Q: The site on this O-methyltransferase from Leeuwenhoekiella mixes aromatic side chains with charged groups and stretches of loop backbone. How does a binder cover the greasy parts without leaving polar groups cut off from water and short of partners? The starting point is a 73-residue minibinder.

Target: MFKKIKRIVNELRVNQRKTLAAQEKNRYAQEQVYASNKLSAILPKSHFIPETGWSMTPKALLHCLNIIQIQKATTIIEFGSGASTIYIAQILKNQGVDATFYSVESDLDWKAAIEKQLEVLGLDTYVSLVHCPIVRVSKELLYKEQQTWYDTKVLSNEIGAAIFDFVLVDGPFGGSTPYARYSAYPFLKDHSHTDTVWFLDDTGRPMEREIIQTWQAKSNLNVSLYKRYGVMASASKFDASPYAFQ

Starting binder: GYAAEAERAFRKLRAVMFELVNSPDPEDRAAAAEILEKLEKIVELRPGGRLSDDDVHIFSDEDFARADRVMAR

Here is the predicted structure of the unmutated complex.
């Protein structure tokens, strides 16, 4: 009798864990559907941007657009071009915002593909798409075993004395070197102010999570971790996360 | 460096897929869909995001030949 009862209780616990996991998976999927619906209203109906496991999620993209719109970011830089480049450029065009937007891309073929889409959409004047090669990272900008990052001579020539309201980090390619995305903060901290928002994609991966936690320790800013990305900003900063579901 | 062949292949075919996905030519859109499926598969084989040169075989010779034709346009 007691062995049967213990087995039944254990089976109920396992089934409860499966039900909770399925509910969380469904909540996460609903967040992506909500965000995808909002994003689809921004571009022409015939224009398709693939939503993939290797690109920013719809929720991450919508969160970036919320930061720009709600926090009125007008000086913006992203590392790694892609869907974000197109959506951000479109929002800036639609709002008539006098903004400065740099998109840094190391891959010439990818840059050319993004440029063609920007031209087709009439967005090419709403972003400065910067080819920046990957080189050996300087001692001042590296973390642990990191070997490479963007060429800072090219970056400095392009951005000059700009002070950024929003920094979106989705490059370099995360597998190219250990801690590939670390250097954005040490490079741009003097190009920032107290209200600058830092966004790091792929913080579901251990190295990217360690990156943003290390930035937090060096900056006295707060970090919010979402399933696949993290946001670092002042504690007093307005929460721009999408409303779909907490 | 590490997995440099796989990374170059991924980047090239990703750029080609992105160029073809909105083409008015339905054969281009079909090719984009095939390339996209392979790009997703290579990422699924390496959870944690690190590519391996062992996975380059997912892409066929025809994938690369099409990429060369598209990039020459």
């Amino acid at each position: 009798m007691f062995k049967k009862i213990k087995r039944i209780v254990n089976e109920l616990r396992v089934n409860q864990r499966k039900t909770l996991a399925a509910q969380e998976k469904n909540r996460y999927a609903q967040e992506q559907v909500y965000a995808s619906n909002k994003l689809s209203a921004i571009l022409p109906k015939s224009h398709f941007i693939p939503e993939t496991g290797w690109s920013m999620t719809p929720k991450a993209l919508l969160h970036c657009l919320n930061i720009i719109q709600i926090q009125k970011a007008t000086t913006i830089i992203e590392f790694g071009s892609g869907a974000s480049t197109i959506y951000i450029a479109q929002i800036l065009k639609n709002q008539g915002v006098d903004a400065t937007f740099y998109s840094v891309e190391s891959d010439l073929d990818w840059k050319a593909a993004i440029e063609k889409q920007l031209e087709v959409l009439g967005l090419d004047t709403y972003v400065s798409l910067v080819h920046c090669p990957i080189v050996r990272v300087s001692k001042e900008l590296l973390y642990k075993e990191q070997q490479t990052w963007y060429d800072t001579k090219v970056l400095s020539n392009e951005i000059g004395a700009a002070i950024f309201d929003f920094v979106l980090v989705d490059g370099p390619f995360g597998g190219s070197t250990p801690y590939a995305r670390y250097s954005a903060y040490p490079f741009l901290k003097d190009h920032s102010h107290t209200d600058t928002v830092w966004f790091l994609d792929d913080t579901g991966r251990p190295m990217e999570r360690e990156i943003i936690q290390t930035w937090q320790a060096k900056s006295n800013l707060n970090v919010s971790l979402y399933k696949r990305y993290g946001v670092m900003a002042s504690a007093s900063k307005f929460d721009a996360s999408p409303y779909a579901f907490q | 460096g590490y997995a440099a062949e796989a990374e170059r292949a991924f980047r090239k075919l990703r750029a080609v897929m992105f160029e073809l996905v909105n083409s008015p030519d339905p054969e281009d859109r079909a090719a984009a869909a095939e390339i996209l499926e392979k790009l997703e598969k290579i990422v699924e084989l390496r959870p944690g995001g690190r590519l391996s040169d062992d996975d380059v075989h997912i892409f066929s010779d025809e994938d690369f030949a099409r990429a060369d034709r598209v990039m020459a346009r």

A: We can follow it swap by swap, comparing each design with the parent, meaning the best design so far. The structures and binding effects are all computed, so experiments might show something different.

Q: In the binder's first helix, E19 lies against target K116 and forms a salt bridge with it. Is E19->Y likely to reinforce the interaction?

A: Yes, the predicted gain is large, and this becomes the parent. Y19 rests on target A112, A113 and K116, and the backbones of binder F18 and Y19 hydrogen-bond to target Q117. Covering that helical surface with a ring is probably worth more than an exposed salt bridge.

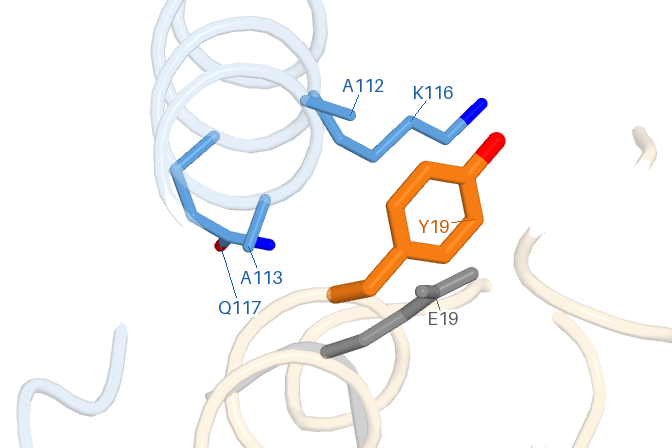
E19->Y beside target A112, A113, K116 and Q117, with the old side chain gray, the new one orange and target residues blue. Only one of the repeated predictions is pictured each time, with dashes for its possible hydrogen bonds; only those that persist from model to model count as bonds in the text.

Q: Binder G49 sits in a loop, without lasting target contact. How does G49->E stack up against the parent?

A: Roughly level in predicted binding, so the parent stays. The glutamate finds no steady partner either.

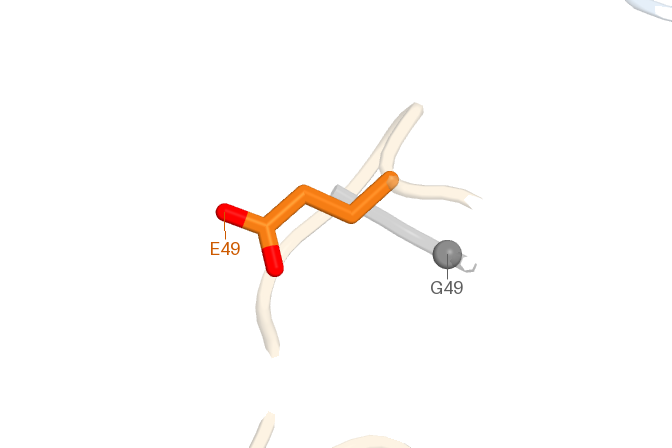
G49->E, with the old binder overlaid on the new pose and no target residue near enough to draw.

Q: In the first helix, binder R11 forms a salt bridge with target D107, while the binder's loop residues R46 and G48 have no regular contacts. Does R11->N/R46->H/G48->D weaken or strengthen the association?

A: It is predicted to strengthen it, and all three swaps carry forward. N11 hydrogen-bonds to target D107 and also touches F173, D48 grazes target R205, and H46 stays free. The shorter asparagine may fit more snugly, but no swap can be credited alone.

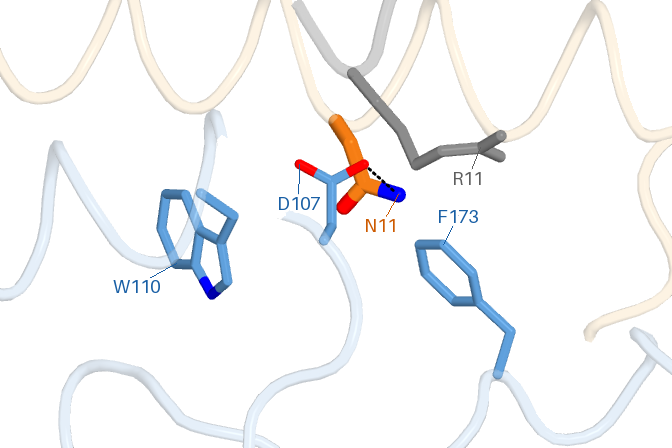
R11->N with target D107, W110 and F173.

Q: In this parent, binder G49 has a backbone hydrogen bond to target G175. Assuming G49->E were built here, would it beat the parent?

A: Most likely, yes: modelled binding improves, making this the new parent. E49 keeps that bond, adds one to the backbone of target G174, lies against F173 and forms salt bridges with R181 and R205, though the target's acidic D202 is close. The preceding swaps may have brought the loop within reach of these partners, which would explain why the same glutamate makes no difference in the earlier parent.

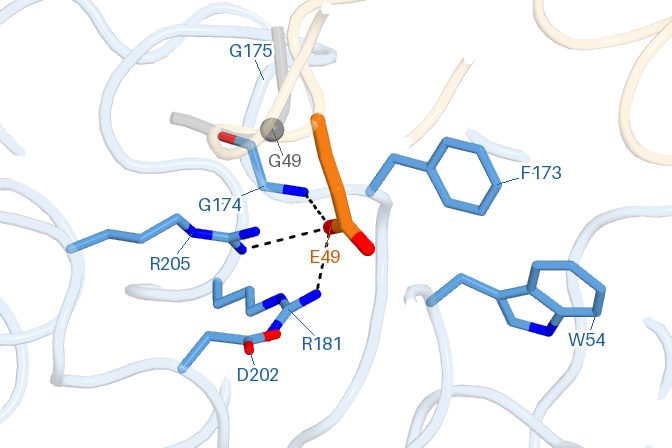
G49->E among target W54, F173, G174, G175, R181, D202 and R205.

Q: Further along that loop, binder L51 leans on target F173. With L51->P, does the binder hold on any differently?

A: Yes, it is predicted to lose much of its hold, so leucine stays. P51 has no steady contact, binder E49 leaves target F173, and binder D48 loses a backbone bond to target G175. Proline restricts the backbone and probably distorts the loop.

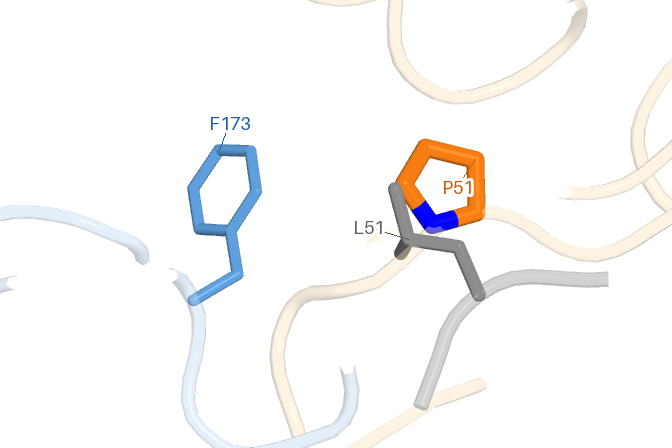
L51->P with target F173.

Q: Binder A3, in the opening loop, and A6, in the first helix, have no persistent target contact. Does the binder bind better with A3->G/A6->G?

A: Yes, better in the prediction, and both swaps are kept. Neither glycine engages the target, and binder R14 and L51 lose touch with target F173. The contacts don't explain this gain.

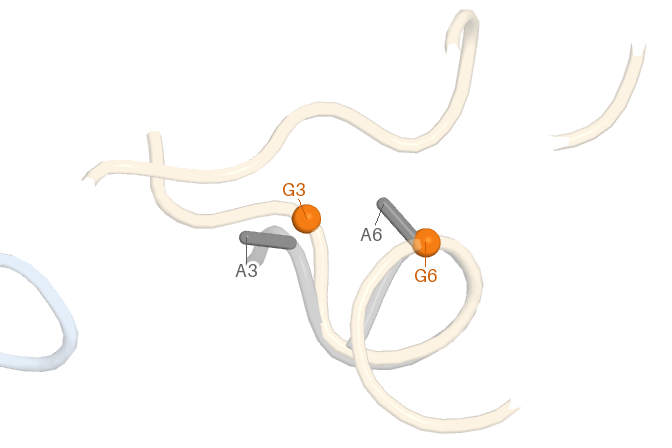
A3->G/A6->G, with no target residue close enough to show.

Q: Binder A15, in the first helix, sits against target D109 and W110. Is A15->L likely to reinforce the interaction?

A: No, it is predicted to undermine it severely, and the parent stands. No reliable bound arrangement emerges, so there are no new contacts to read. Alanine may fit a gap too tight for leucine.

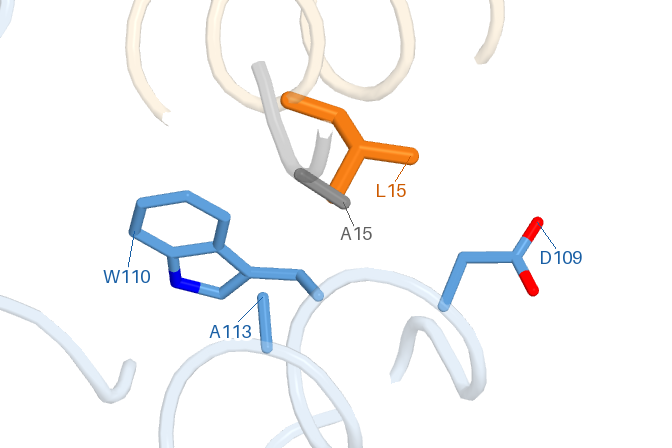
A15->L with target D109, W110 and A113.

Q: Take that alanine again, along with binder L36, which touches target W54 from the second helix. How does A15->I/L36->F compare with the parent?

A: Far behind in computed binding, so neither is kept. The binder shifts, with I15 against target D109, W110 and A113, and F36 on target E51 and T52 instead of W54. Crowding at position 15 would agree with the leucine result, though F36 could share the blame.

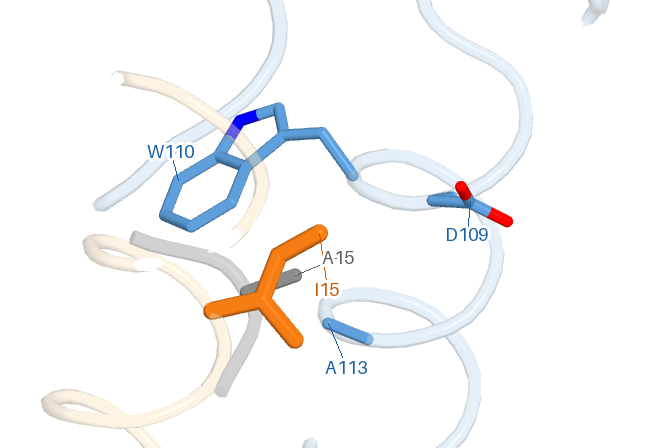
A15->I with target D109, W110 and A113.

Q: Binder F18 nestles among target I49, I86, W110, A113, I114 and Q117. In the second helix, binder E40 touches target T52 and hydrogen-bonds to the G53 backbone. Does changing both along with A15, as A15->L/F18->Y/E40->A, weaken or strengthen the association?

A: It weakens it sharply in the prediction and is dropped. The binder has no dependable placement. Burying a hydroxyl and removing a hydrogen bond could both cost something, but A15->L does similar damage alone, so the other swaps can't be judged.

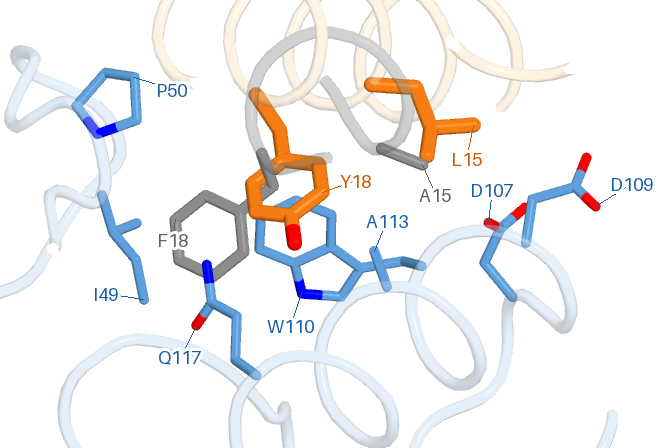
F18->Y and A15->L with target I49, P50, D107, D109, W110, A113 and Q117.

Q: Binder E7, early in the first helix, lies along target F173. If we swap in E7->D, does the hold change?

A: Yes, the expected hold is much weaker, so E7 remains. D7 only brushes the ring. Since the charge is unchanged, glutamate's extra methylene probably supplies the necessary reach.

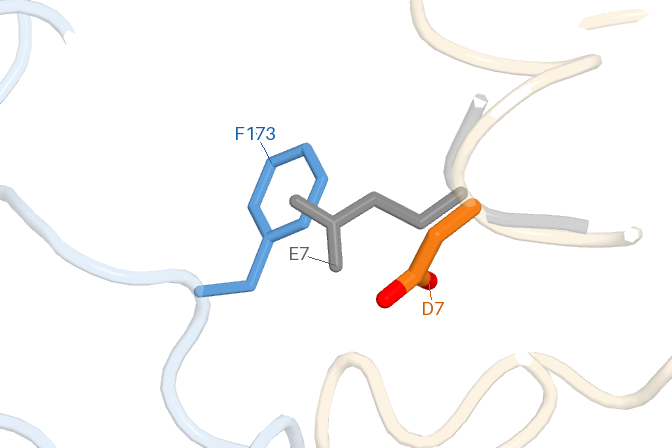
E7->D beside target F173.

Q: In the first helix, binder F10 contacts target W54 and F173, and binder V21 contacts target F48 and P50. Binder I58, in the third helix, has no stable target contact. Is binding better with F10->Y/V21->M/I58->A?

A: No, it is predicted to be about the same, and the parent is unchanged. Y10 and M21 keep the same partners, and A58 stays off the target. These positions seem to have some latitude, although opposing effects could cancel.

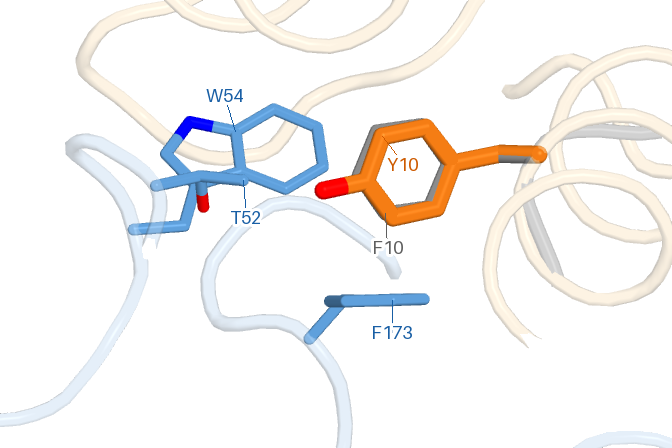
F10->Y with target T52, W54 and F173.

Q: Binder N11 touches target D107, and one helical turn along, binder R14 lies against target W54 and W110. If N11->W/R14->F were built, would it beat the parent?

A: Probably not; it is predicted to fall far short and is set aside. No trustworthy complex emerges. The rigid rings may crowd the helix face or leave target D107 without a polar neighbour, but their effects can't be separated.

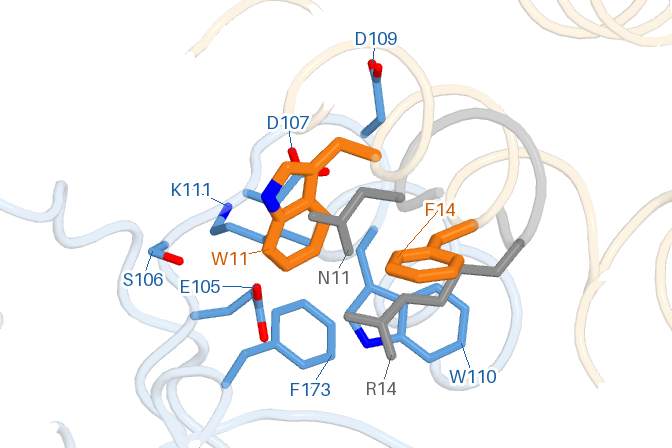
N11->W/R14->F overlaid on the earlier design's pose, with target residues including D107, D109, W110 and F173.

Q: Binder Y19 now covers target A113 and K116, binder E40 meets target T52 and G53, and binder E49 pairs with target R181 and R205. Is Y19->M/E40->Q/E49->G likely to reinforce the interaction?

A: No, the prediction has it undermined, so the parent stays. M19 and Q40 retain their predecessors' contacts, while G49 has only a backbone bond to target G175. Losing the side chain at 49 is a plausible cause, given the earlier gain from adding it, but it isn't isolated here.

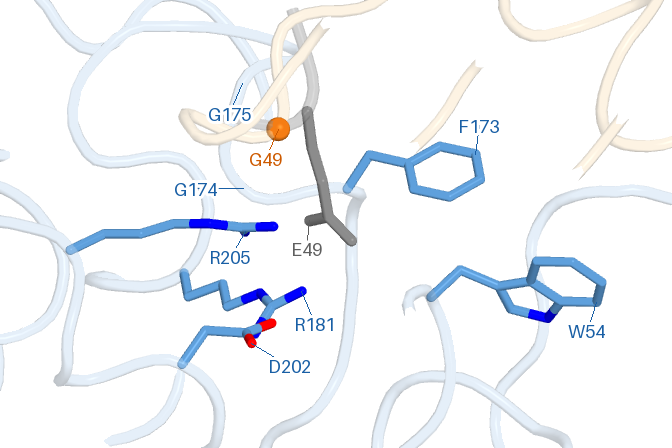
E49->G among target W54, F173, G174, G175, R181, D202 and R205.

Q: Return to binder R14, against target W54 and W110. How does R14->A alone stack up against the parent?

A: Far behind in predicted binding, so arginine stays. The binder adopts a different pose, where A14 just skims target K4, I5 and I8. Arginine's long chain and flat, positive tip suit aromatic rings, and may help seat the helix against the tryptophans.

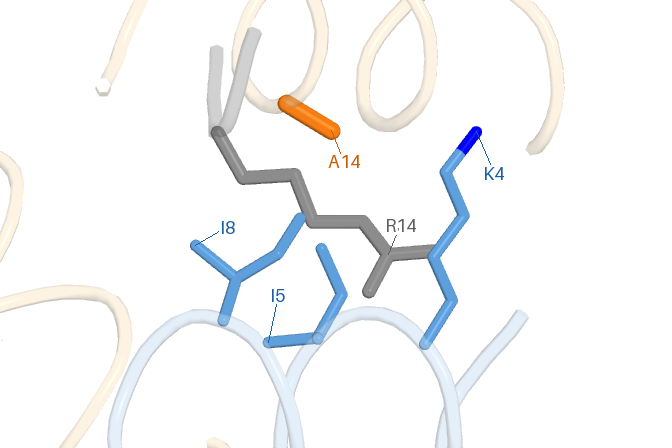
R14->A near target K4, I5 and I8, with the old binder overlaid on the new pose.

Q: Binder E49 has its salt bridges to target R181 and R205, but also a like charge nearby in target D202. Does E49->Q weaken or strengthen the association?

A: Neither, as modelled, and E49 is retained. Q49 hydrogen-bonds to target R181, D202 and R205 and still reaches the G174 backbone. Those bonds, with relief from repulsion, may offset the lost salt bridges, so a negative charge seems optional here.

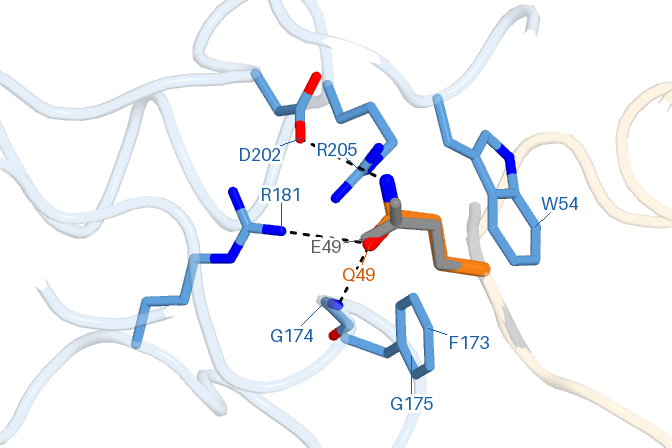
E49->Q among target W54, F173, G174, G175, R181, D202 and R205.

Q: Binder K12, in the first helix, makes only glancing contact with target D109. Assuming K12->F were built, would it outdo the parent?

A: Probably not; computed binding is far worse, and the swap is dropped. The binder gets no convincing placement. Losing a positive charge near target D109 might matter, but so faint a contact doesn't explain so large a loss.

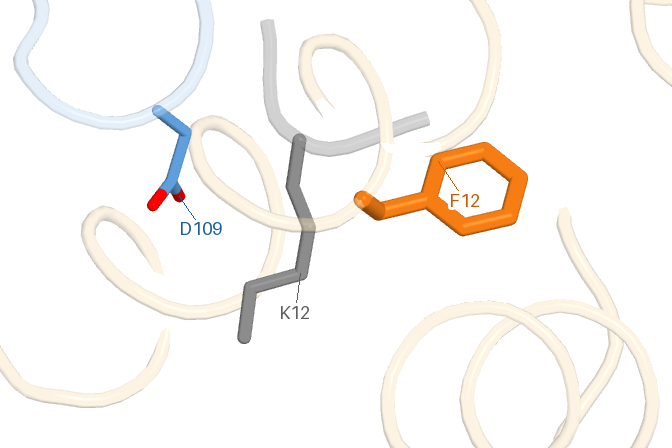
K12->F overlaid on the earlier design's pose, beside target D109.

Q: Which design comes out best overall?

A: The one carrying A3->G/A6->G/R11->N/E19->Y/R46->H/G48->D/G49->E. It is predicted to bind far better than the start, with a confidently modelled interface.

Its sequence: GYGAEGERAFNKLRAVMFYLVNSPDPEDRAAAAEILEKLEKIVELHPDERLSDDDVHIFSDEDFARADRVMAR

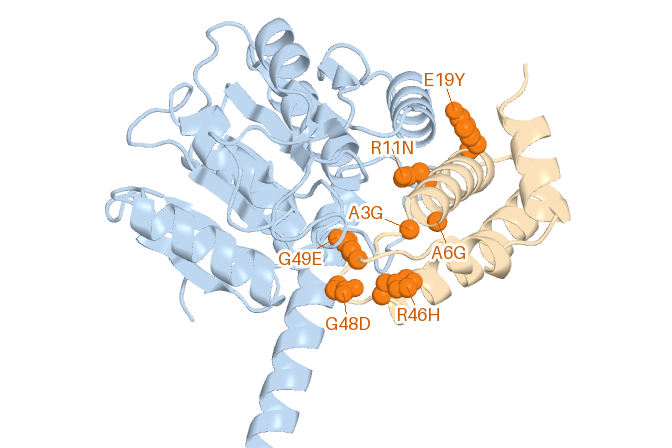
The whole final complex, with the target pale blue, the binder pale orange and side chains that differ from the start as orange spheres.

Q: So what does this target want from a binder?

A: The predictions favor a closely fitted first helix. It offers glutamate's reach at 7 for target F173, arginine at 14 for target W54 and W110, a small alanine at 15 against target D109 and W110, and tyrosine at 19 over target A113 and K116. Binder F18 fills a largely hydrophobic patch, binder F10 puts a ring on target W54 and F173, and the binder's polar N11 and E40 meet target D107 and the G53 backbone respectively, though none of these four is tested alone.

They also favor glutamate or glutamine at binder position 49, provided the loop can deliver it to target R181 and R205. Glycines at binder positions 3 and 6 help as a pair, for unclear reasons. In the binder, the predictions argue against bulk at 15, shortening 7 or 14, proline at 51, phenylalanine at 12, and aromatic rings at 11 and 14 together.